# Substitutions in an antibody Fv against a SnoaL-like domain-containing protein

The target is a SnoaL-like domain-containing protein: MDSVTELVKRYYSTVDAGKPGATSALFAAEGHYDRPGYPTMVGQQITDFYHGERVIESGAHSLTEILVDGDRASSRGVFTGRLKDGTETSVGFADFFLFDPDGLIAERTTYFYQAAV

The starting Fv, numbered sequentially along each chain: VH: EVQLVQSGAEVKKPGASVKVSCKASGYTFTDYNMHWVRQAPGQGLEWIGGINPLDNYPKYRQKFQGRVTMTADTSTSTVYMELSSLRSEDTAVYYCARRKPGLGEGFDIYGLAVWGQGTLVTVSS VL: DVQVTQSPSSLSASVGDRVTITCRSSQSFLYSNGINRLSWYLHKPGKAPQLLIYEASNRASGVPDRFSGSGSGTDFTLTISSLQPEDFATYYCMQDYLITATFGQGTKVEIK

A model of the two together, with the target as the first chain:
Amino acid sequence: MDSVTELVKRYYSTVDAGKPGATSALFAAEGHYDRPGYPTMVGQQITDFYHGERVIESGAHSLTEILVDGDRASSRGVFTGRLKDGTETSVGFADFFLFDPDGLIAERTTYFYQAAV
Amino acid sequence: EVQLVQSGAEVKKPGASVKVSCKASGYTFTDYNMHWVRQAPGQGLEWIGGINPLDNYPKYRQKFQGRVTMTADTSTSTVYMELSSLRSEDTAVYYCARRKPGLGEGFDIYGLAVWGQGTLVTVSS
Amino acid sequence: DVQVTQSPSSLSASVGDRVTITCRSSQSFLYSNGINRLSWYLHKPGKAPQLLIYEASNRASGVPDRFSGSGSGTDFTLTISSLQPEDFATYYCMQDYLITATFGQGTKVEIK
């Protein structure tokens, strides 16, 4: 069983490789994914998101910190990428993960760094 | 100048298959998902499925699962919908329509704003 | 599958009348950025459907301002403030989520 740190790094390297099937396969079958803009995605909806709704054409996550406590982790960094319409983007992010006993993502919650109030 | 042009009317017997095409022009084909919607006589609009042409990823309404196949050909900017094991209740006008994926920004339209002209498929003995 | 129910199924009205049509979804479609993925369409026999309202309340290009949409979450309303002769048609709401979509059953607006 890979460490939780390695599981987090694998998630980002997989999503950066741009293979939606490989990315969705990292989630547990009834996994939950919360991210800004979408209602909570559960199970098959996560696969539908990576294939049909995710607008990132290419990009890379630069991780600045990973913290681990048991089967939970948090990470933060900067995403730099290009959208399918050619727009360039750069955004700070934080993620929180819960892994199941098989090392699959049971829960992922994403926050984007942006001004609010 | 954005256009979706569909193939012509079809007459089929029960048990056959039909393949309807939808050729896109005037925009970047892979930026939009393509949806198929039908209306049978006396019935409302019914969503059949949609496809992301960038990776040929289809999603179908459950009632059509196993009978419908959607594919995209990026070299011709064309989406196809094939419906097999046809029944008389599959007689309908079939429309393609595009939708922008993602959350979008204020100048993008998230509804089905651009439609093909429709293709009548008649299933009769 | 998501269920979307319109009310009424049909109505009779005269030119100049105010018409309201409601749409209720089995799931909330309010995204966390405040966007409702709910749209309204006009459909006449022999023509492709026409988008009227997107994101619950925004009029599509070229749609007269007598058409307005409102609502959030699970309950939505299309209002025609003063019905015109060209407005006798069947109206549909549609909810989309990810790559999927669901139409309401339609509301037929007939001349009285």
């Amino acid at each position: 069983m890979d460490s939780v740190t390695e599981l987090v790094k694998r998630y980002y390297s997989t999503v950066d490789a741009g293979k939606p099937g490989a990315t969705s396969a990292l989630f547990a079958a009834e996994g939950h994914y919360d991210r800004p803009g979408y209602p909570t995605m559960v199970g098959q909806q996560i696969t539908d998101f990576y294939h049909g709704e995710r607008v990132i054409e290419s990009g890379a996550h630069s991780l600045t910190e990973i913290l681990v406590d048991g089967d939970r982790a948090s990470s933060r960094g900067v995403f730099t990428g290009r959208l399918k319409d050619g727009t360039e983007t750069s955004v700070g992010f934080a993620d929180f993960f819960l892994f199941d006993p098989d090392g699959l993502i049971a829960e992922r919650t994403t926050y984007f760094y942006q001004a609010a109030v | 100048e954005v256009q979706l042009v569909q193939s012509g009317a079809e007459v089929k017997k029960p048990g056959a298959s039909v393949k309807v095409s939808c050729k896109a022009s005037g925009y970047t084909f892979t930026d939009y998902n393509m949806h198929w919607v039908r209306q049978a006589p006396g019935q409302g609009l019914e969503w059949i499925g949609g496809i992301n042409p960038l990776d040929n990823y289809p999603k179908y309404r459950q009632k059509f699962q196993g009978r419908v196949t959607m594919t995209a050909d990026t070299s011709t900017s064309t989406v196809y919908m094939e419906l097999s094991s046809l029944r008389s209740e599959d007689t309908a006008v079939y429309y393609c329509a595009r939708r922008k994926p993602g959350l979008g920004e204020g100048f993008d339209i998230y509804g089905l704003a651009v439609w093909g002209q429709g293709t009548l498929v008649t299933v009769s003995s | 599958d998501v269920q979307v129910t319109q009310s009424p199924s049909s109505l009779s009205a005269s030119v100049g009348d105010r018409v309201t049509i409601t749409c209720r979804s089995s799931q909330s479609f309010l995204y966390s950025n405040g966007i409702n993925r709910l749209s309204w369409y006009l459909h006449k026999p022999g023509k492709a459907p026409q988008l009227l309202i997107y994101e619950a309340s925004n009029r599509a290009s070229g749609v007269p301002d007598r058409f307005s949409g409102s609502g959030s979450g699970t309950d939505f309303t299309l209002t025609i403030s003063s019905l015109q002769p060209e407005d006798f048609a069947t109206y549909y709401c549609m909810q989309d989520y990810l790559i999927t979509a669901t139409f309401g059953q339609g509301t037929k607006v007939e001349i009285k």

Every structure and binding outcome here comes from prediction, and none has been measured.

## Heavy R99Y

Were the binder to take on heavy R99Y, the predicted result would be weaker binding. Heavy R99, in CDR-H3, has no stable contact with the target in the starting design, yet with tyrosine there the model cannot place the binder reliably. The contacts do not explain the loss, and the starting design remains the baseline.

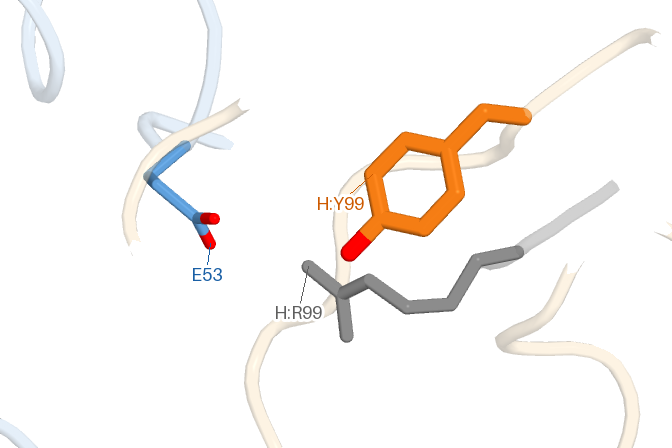
Heavy R99Y near target E53, with the old side chain gray, the new one orange and the target blue. Here and below, any dashes link polar atoms that lie close in one sampled model; the text follows the consensus of the predictions, so the two can differ.

## Heavy L54D

In the presence of heavy L54D, predicted binding is greatly enhanced. The leucine in CDR-H2 only grazes target K84, whereas aspartate forms a salt bridge with target K19 and rests against target P20. Trading an underused hydrophobic group for a complementary charge probably explains the gain.

The pose also shifts. Heavy N33 now hydrogen-bonds to the backbone of target H51, heavy N52 packs against that histidine, and light Y97 exchanges target Q45 for Y38. Hydrogen bonds from heavy G102 to target E53 and from light S32 to target G37 are lost. This variant becomes the baseline.

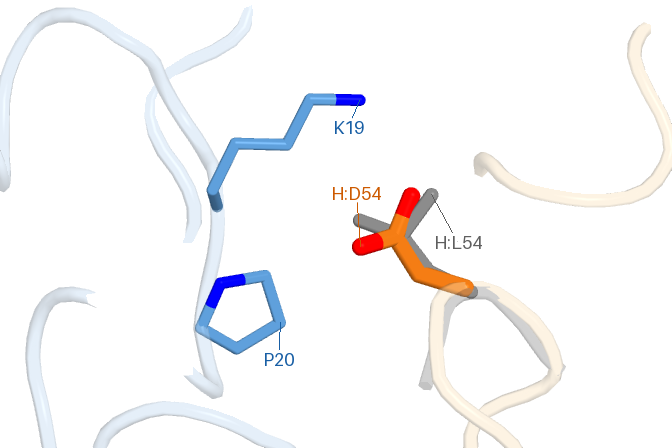
Heavy L54D with target K19 and P20, the old binder overlaid on the new pose.

## Heavy D55L / light L98G

Taken as a pair, heavy D55L / light L98G appears to strongly disfavor binding in the model. In the baseline, heavy D55 in CDR-H2 hydrogen-bonds to target H51, and light L98 in CDR-L3 sits against target Y38, Q45, D48 and F49. The variant has no dependable pose. Leucine cannot make the side-chain hydrogen bond and glycine cannot cover the aromatic patch, so either substitution could be responsible. Neither is kept.

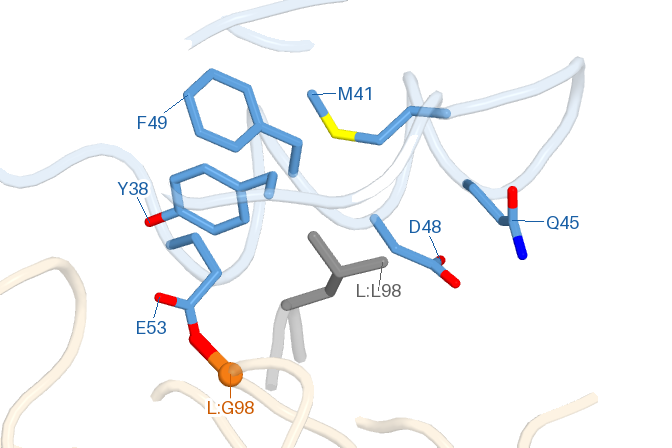
Light L98G with target Y38, M41, Q45, D48, F49 and E53.

## Heavy D54K

With heavy D54K on the binder, predicted affinity decreases relative to the baseline. The contacts with target K19 and P20 give way to a salt bridge with target E57. The pose shifts, restoring some starting contacts but taking away the heavy N33 bond and heavy N52 packing at target H51. A salt bridge as such seems insufficient: its partner and the pose it supports probably matter. Heavy D54 stays.

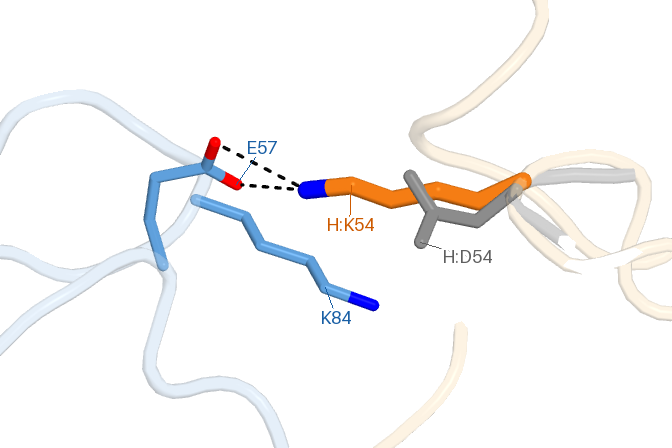
Heavy D54K with target E57 and K84, the old binder overlaid on the new pose.

## Heavy N52G

Were the binder to adopt heavy N52G, a large loss of binding would be expected. This CDR-H2 asparagine lies against target H51 and hydrogen-bonds to its backbone, and without it no convincing pose emerges. Glycine removes the amide and may also loosen the loop. The baseline is unchanged.

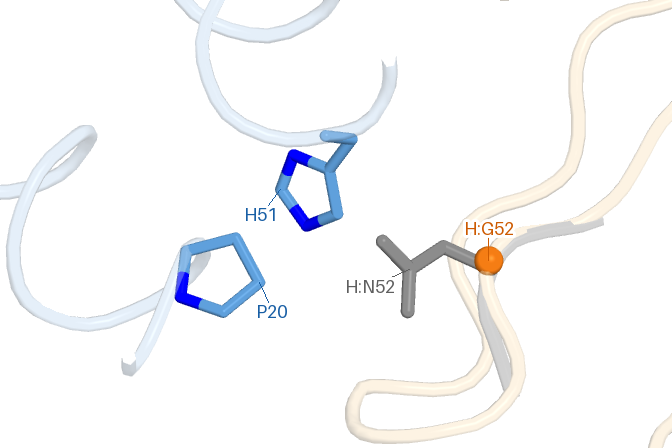
Heavy N52G with target P20 and H51, the variant overlaid on the earlier pose.

## Heavy N33D/N52E

In the presence of heavy N33D/N52E, modelled binding appears diminished. Both asparagines hydrogen-bond to the backbone of target H51 in the baseline. Afterwards, heavy D33 in CDR-H1 has no persistent contact, and heavy E52 only brushes target H51 and G52. The shifted pose brings heavy L103 against target G37 and Y38 but breaks the bridge from heavy D54 to target K19.

An amide can donate a hydrogen bond to a backbone carbonyl and a carboxylate cannot, which may explain the loss, although the two effects are not separated. Both asparagines stay.

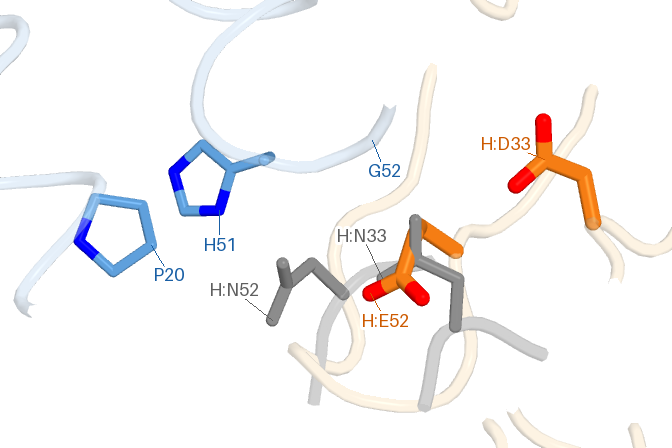
Heavy N33D/N52E with target P20, H51 and G52.

## Heavy F107W / light S32F

Taken together, heavy F107W / light S32F is predicted to favor binding. In CDR-H3, heavy F107 contacts target L83, while the tryptophan lies against target V55 and I56; heavy I109 also gains contact with that valine. In CDR-L1, light S32 touches target P36, while the phenylalanine reaches target F112. Both larger side chains plausibly bury more hydrophobic surface, but this variant cannot apportion the credit. Both enter the baseline.

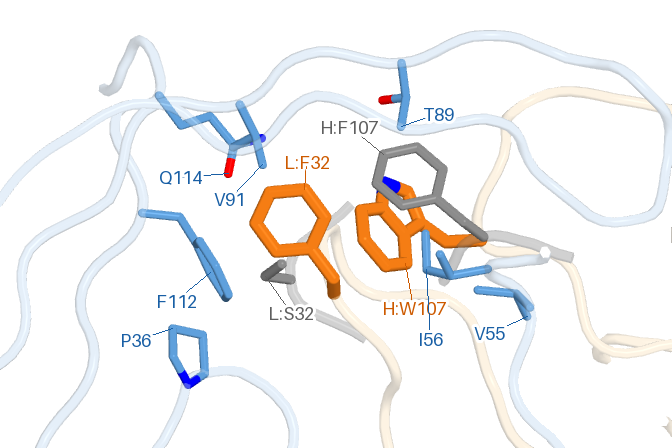
Heavy F107W / light S32F with target residues including P36, V55, I56 and F112.

## Heavy D55W/G106L

With heavy D55W/G106L, computed affinity falls far below the baseline. Heavy W55 rests against target P20 and H51 but lacks the aspartate's hydrogen bond to that histidine. In CDR-H3, heavy G106 skims target V55, L83, D85 and T87, and leucine finds no lasting contact. The pose shifts and heavy D54 loses its bridge to target K19. The added bulk apparently fails to repay the lost polar contacts, and the pair is dropped.

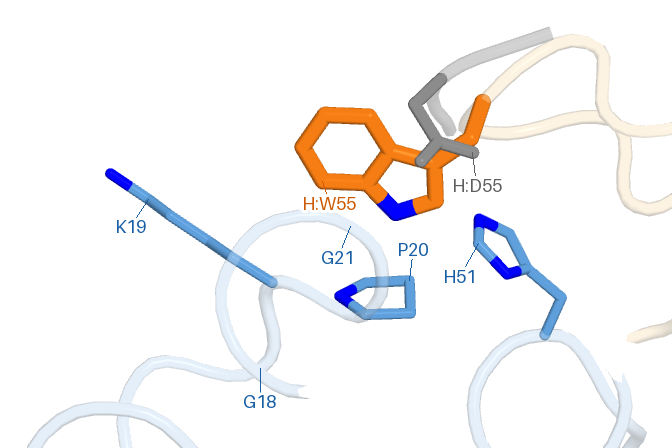
Heavy D55W with target G18, K19, P20, G21 and H51.

## Heavy R99S/G104I

Were the binder to carry heavy R99S/G104I, the predicted result would be much weaker binding. In this baseline, heavy R99 forms a salt bridge with target E53, and the backbone of heavy G104 hydrogen-bonds to target D85. The variant cannot be placed with confidence. Serine removes the charge, and branched isoleucine may distort CDR-H3 where glycine fits; either could suffice. Neither is carried forward.

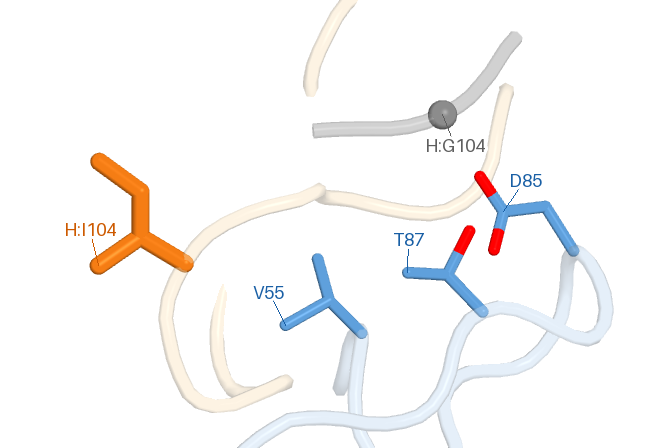
Heavy G104I with target V55, D85 and T87, the variant overlaid on the earlier pose.

## Heavy L103P/D108V

In the presence of heavy L103P/D108V, predicted binding is enhanced. Before and after, these CDR-H3 positions make only glancing contact, heavy 103 with target D85 and heavy 108 with target V55. The visible gain is at heavy W107, which now also reaches target F79 and V91. The effect may therefore be indirect, through a loop shape that seats the tryptophan better. Both substitutions join the baseline, their separate contributions unknown.

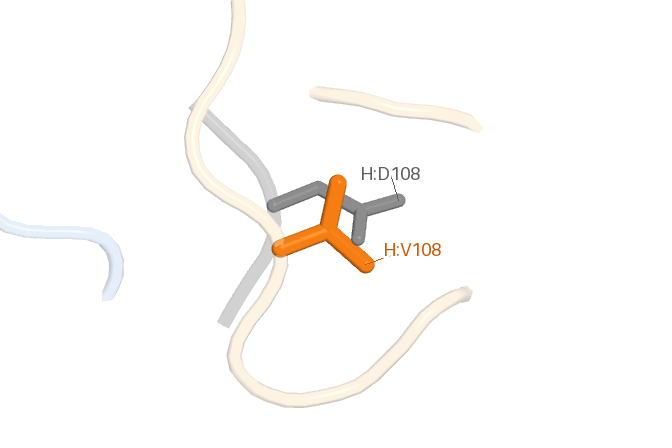
Heavy D108V, with no target residue close enough to be drawn.

## Heavy N33T

Taken on its own, heavy N33T appears to disfavor binding in the model. Asparagine bonds to the backbone of target H51 and lies against target E53, whereas threonine scarcely reaches the histidine. Hydrogen bonds from heavy H35 to target E53 and from heavy G104 to target D85 also disappear, though heavy D54 gains contact with target P20. The hydroxyl probably lacks the amide's reach. Heavy N33 stays.

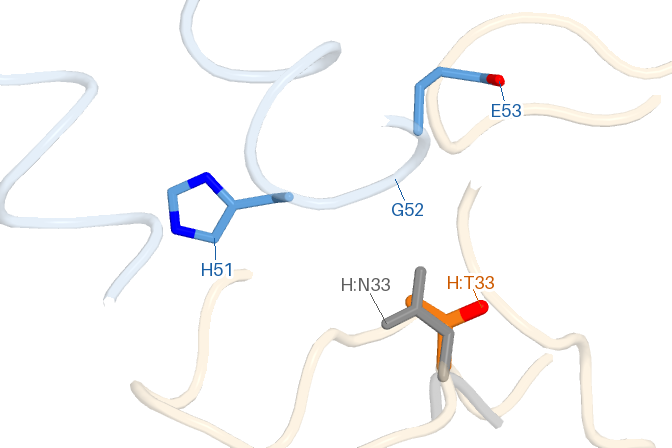
Heavy N33T with target H51, G52 and E53.

## Heavy G106M / light I99Y

With heavy G106M / light I99Y, predicted affinity roughly matches the baseline. Where glycine has no stable contact, methionine nestles against target I56, F79, L83, T89 and V91. However, heavy W107 gives up target V55, I56 and F79 while gaining F112. In CDR-L3, light I99 contacts target D48 and H51, and tyrosine meets target G52 instead. Methionine and tryptophan seem to compete for one hydrophobic patch, which could cancel any benefit. The baseline stands.

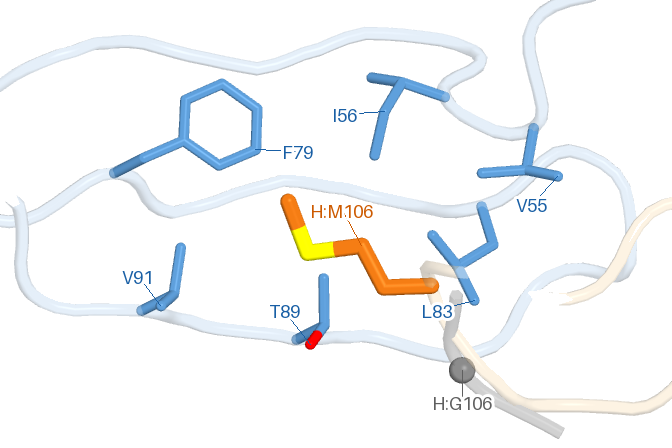
Heavy G106M with target V55, I56, F79, L83, T89 and V91.

## Light L98D

Were the binder to take on light L98D, a large loss of binding would be expected. Leucine covers target Y38, M41, Q45, D48 and F49; aspartate holds no steady contact, and the binder adopts a different pose. A carboxylate is probably costly to bury on this largely hydrophobic surface, especially beside target D48. The substitution is dropped.

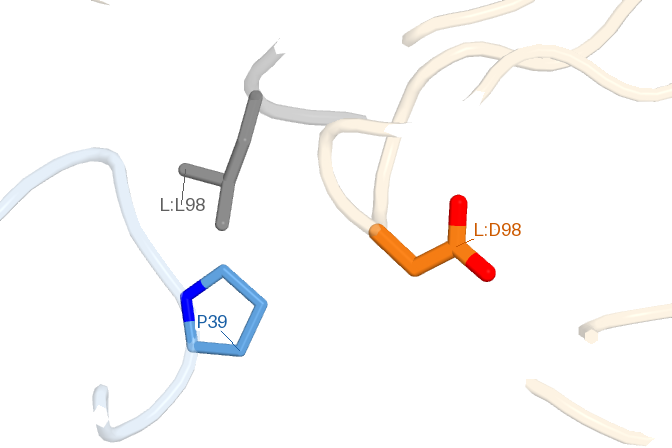
Light L98D with target P39, the old binder overlaid on the new pose.

## Light F32S

In the presence of light F32S, modelled binding appears essentially unaffected. Restoring serine gives up packing against target F112 and leaves only a slight touch on target G37. That packing thus seems dispensable, which suggests that heavy F107W supplies most of the gain in the earlier pair, although the background has since changed. The baseline keeps light F32.

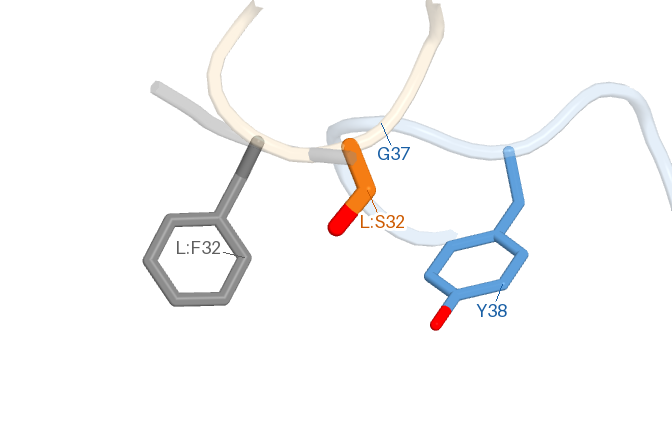
Light F32S with target G37 and Y38, the old binder overlaid on the new pose.

## Heavy N33I

Taken alone, heavy N33I is predicted to strongly disfavor binding. Isoleucine lies against target G52 and E53, and its backbone hydrogen-bonds to the latter, but the bond to target H51 is gone. Also lost are heavy N52 packing against target H51, heavy P101 packing against target K84, and the heavy G104 bond to target D85. As with threonine, a branched side chain seems a poor replacement for the amide. Heavy N33 is retained.

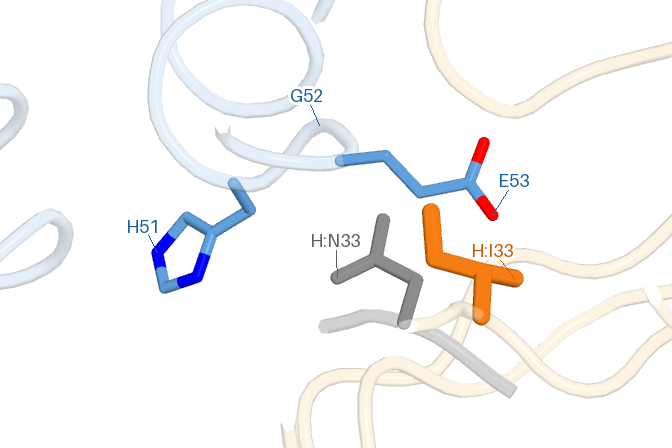
Heavy N33I with target H51, G52 and E53.

## Light L98I

With light L98I on the binder, predicted affinity increases relative to the baseline. Isoleucine keeps the contacts with target Y38, M41, D48 and F49 and loses the one with Q45. Its shape may fit the patch better, but the contacts alone do not explain the gain. The substitution is kept.

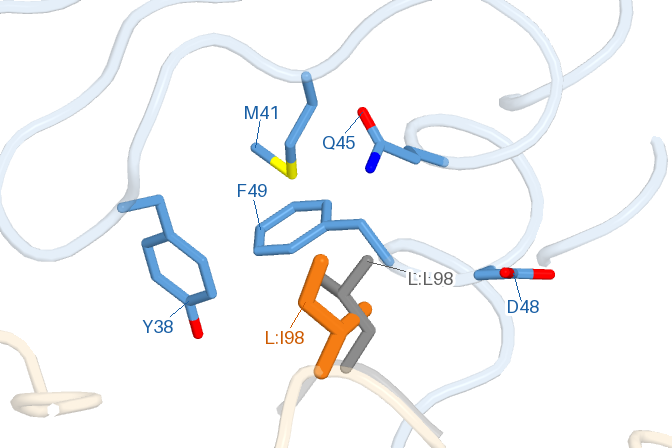
Light L98I with target Y38, M41, Q45, D48 and F49.

## Heavy L54D/L103P/F107W/D108V with light S32F/L98I

The best design overall combines these substitutions. It has a confidently modelled interface and is predicted to bind far better than the starting Fv.

Its sequence: VH: EVQLVQSGAEVKKPGASVKVSCKASGYTFTDYNMHWVRQAPGQGLEWIGGINPDDNYPKYRQKFQGRVTMTADTSTSTVYMELSSLRSEDTAVYYCARRKPGPGEGWVIYGLAVWGQGTLVTVSS VL: DVQVTQSPSSLSASVGDRVTITCRSSQSFLYFNGINRLSWYLHKPGKAPQLLIYEASNRASGVPDRFSGSGSGTDFTLTISSLQPEDFATYYCMQDYIITATFGQGTKVEIK

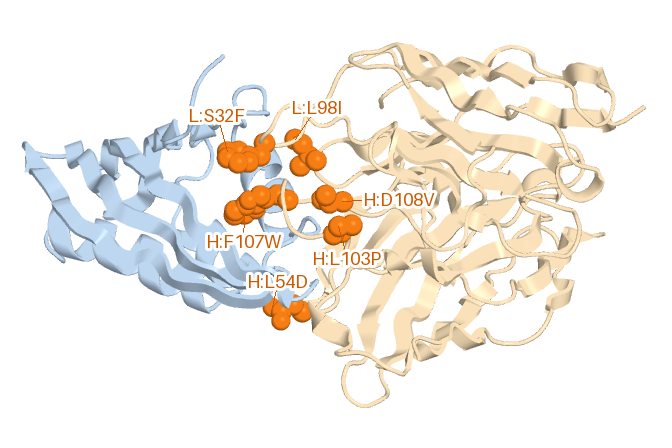
The whole final complex, with the target pale blue, the binder pale orange and side chains that differ from the start as orange spheres.

## What the predictions favor

Around target H51 and E53, the predictions favor precise polar contacts: asparagines at heavy 33 and 52 for the histidine's backbone, heavy D55 for its side chain, and heavy H35 and R99 for the glutamate. Complementary charges flank them, with heavy D54 facing target K19 and the untested heavy K59, beside heavy Y57, facing target D48.

They also favor covering two hydrophobic patches. Target Y38, M41 and F49 suit an aliphatic residue at light 98, with isoleucine ahead of leucine. Target V55, I56, F79 and V91 suit tryptophan at heavy 107, in a loop carrying heavy P103, G104 and V108. Light 32 tolerates serine or phenylalanine.

The predictions argue against replacing either heavy-chain asparagine, reversing the charge at heavy 54, or putting aspartate at light 98. Hydrophobic residues at heavy 55 fare badly, though only in paired substitutions, and extra bulk at heavy 106, likewise seen only in pairs, brings no predicted gain.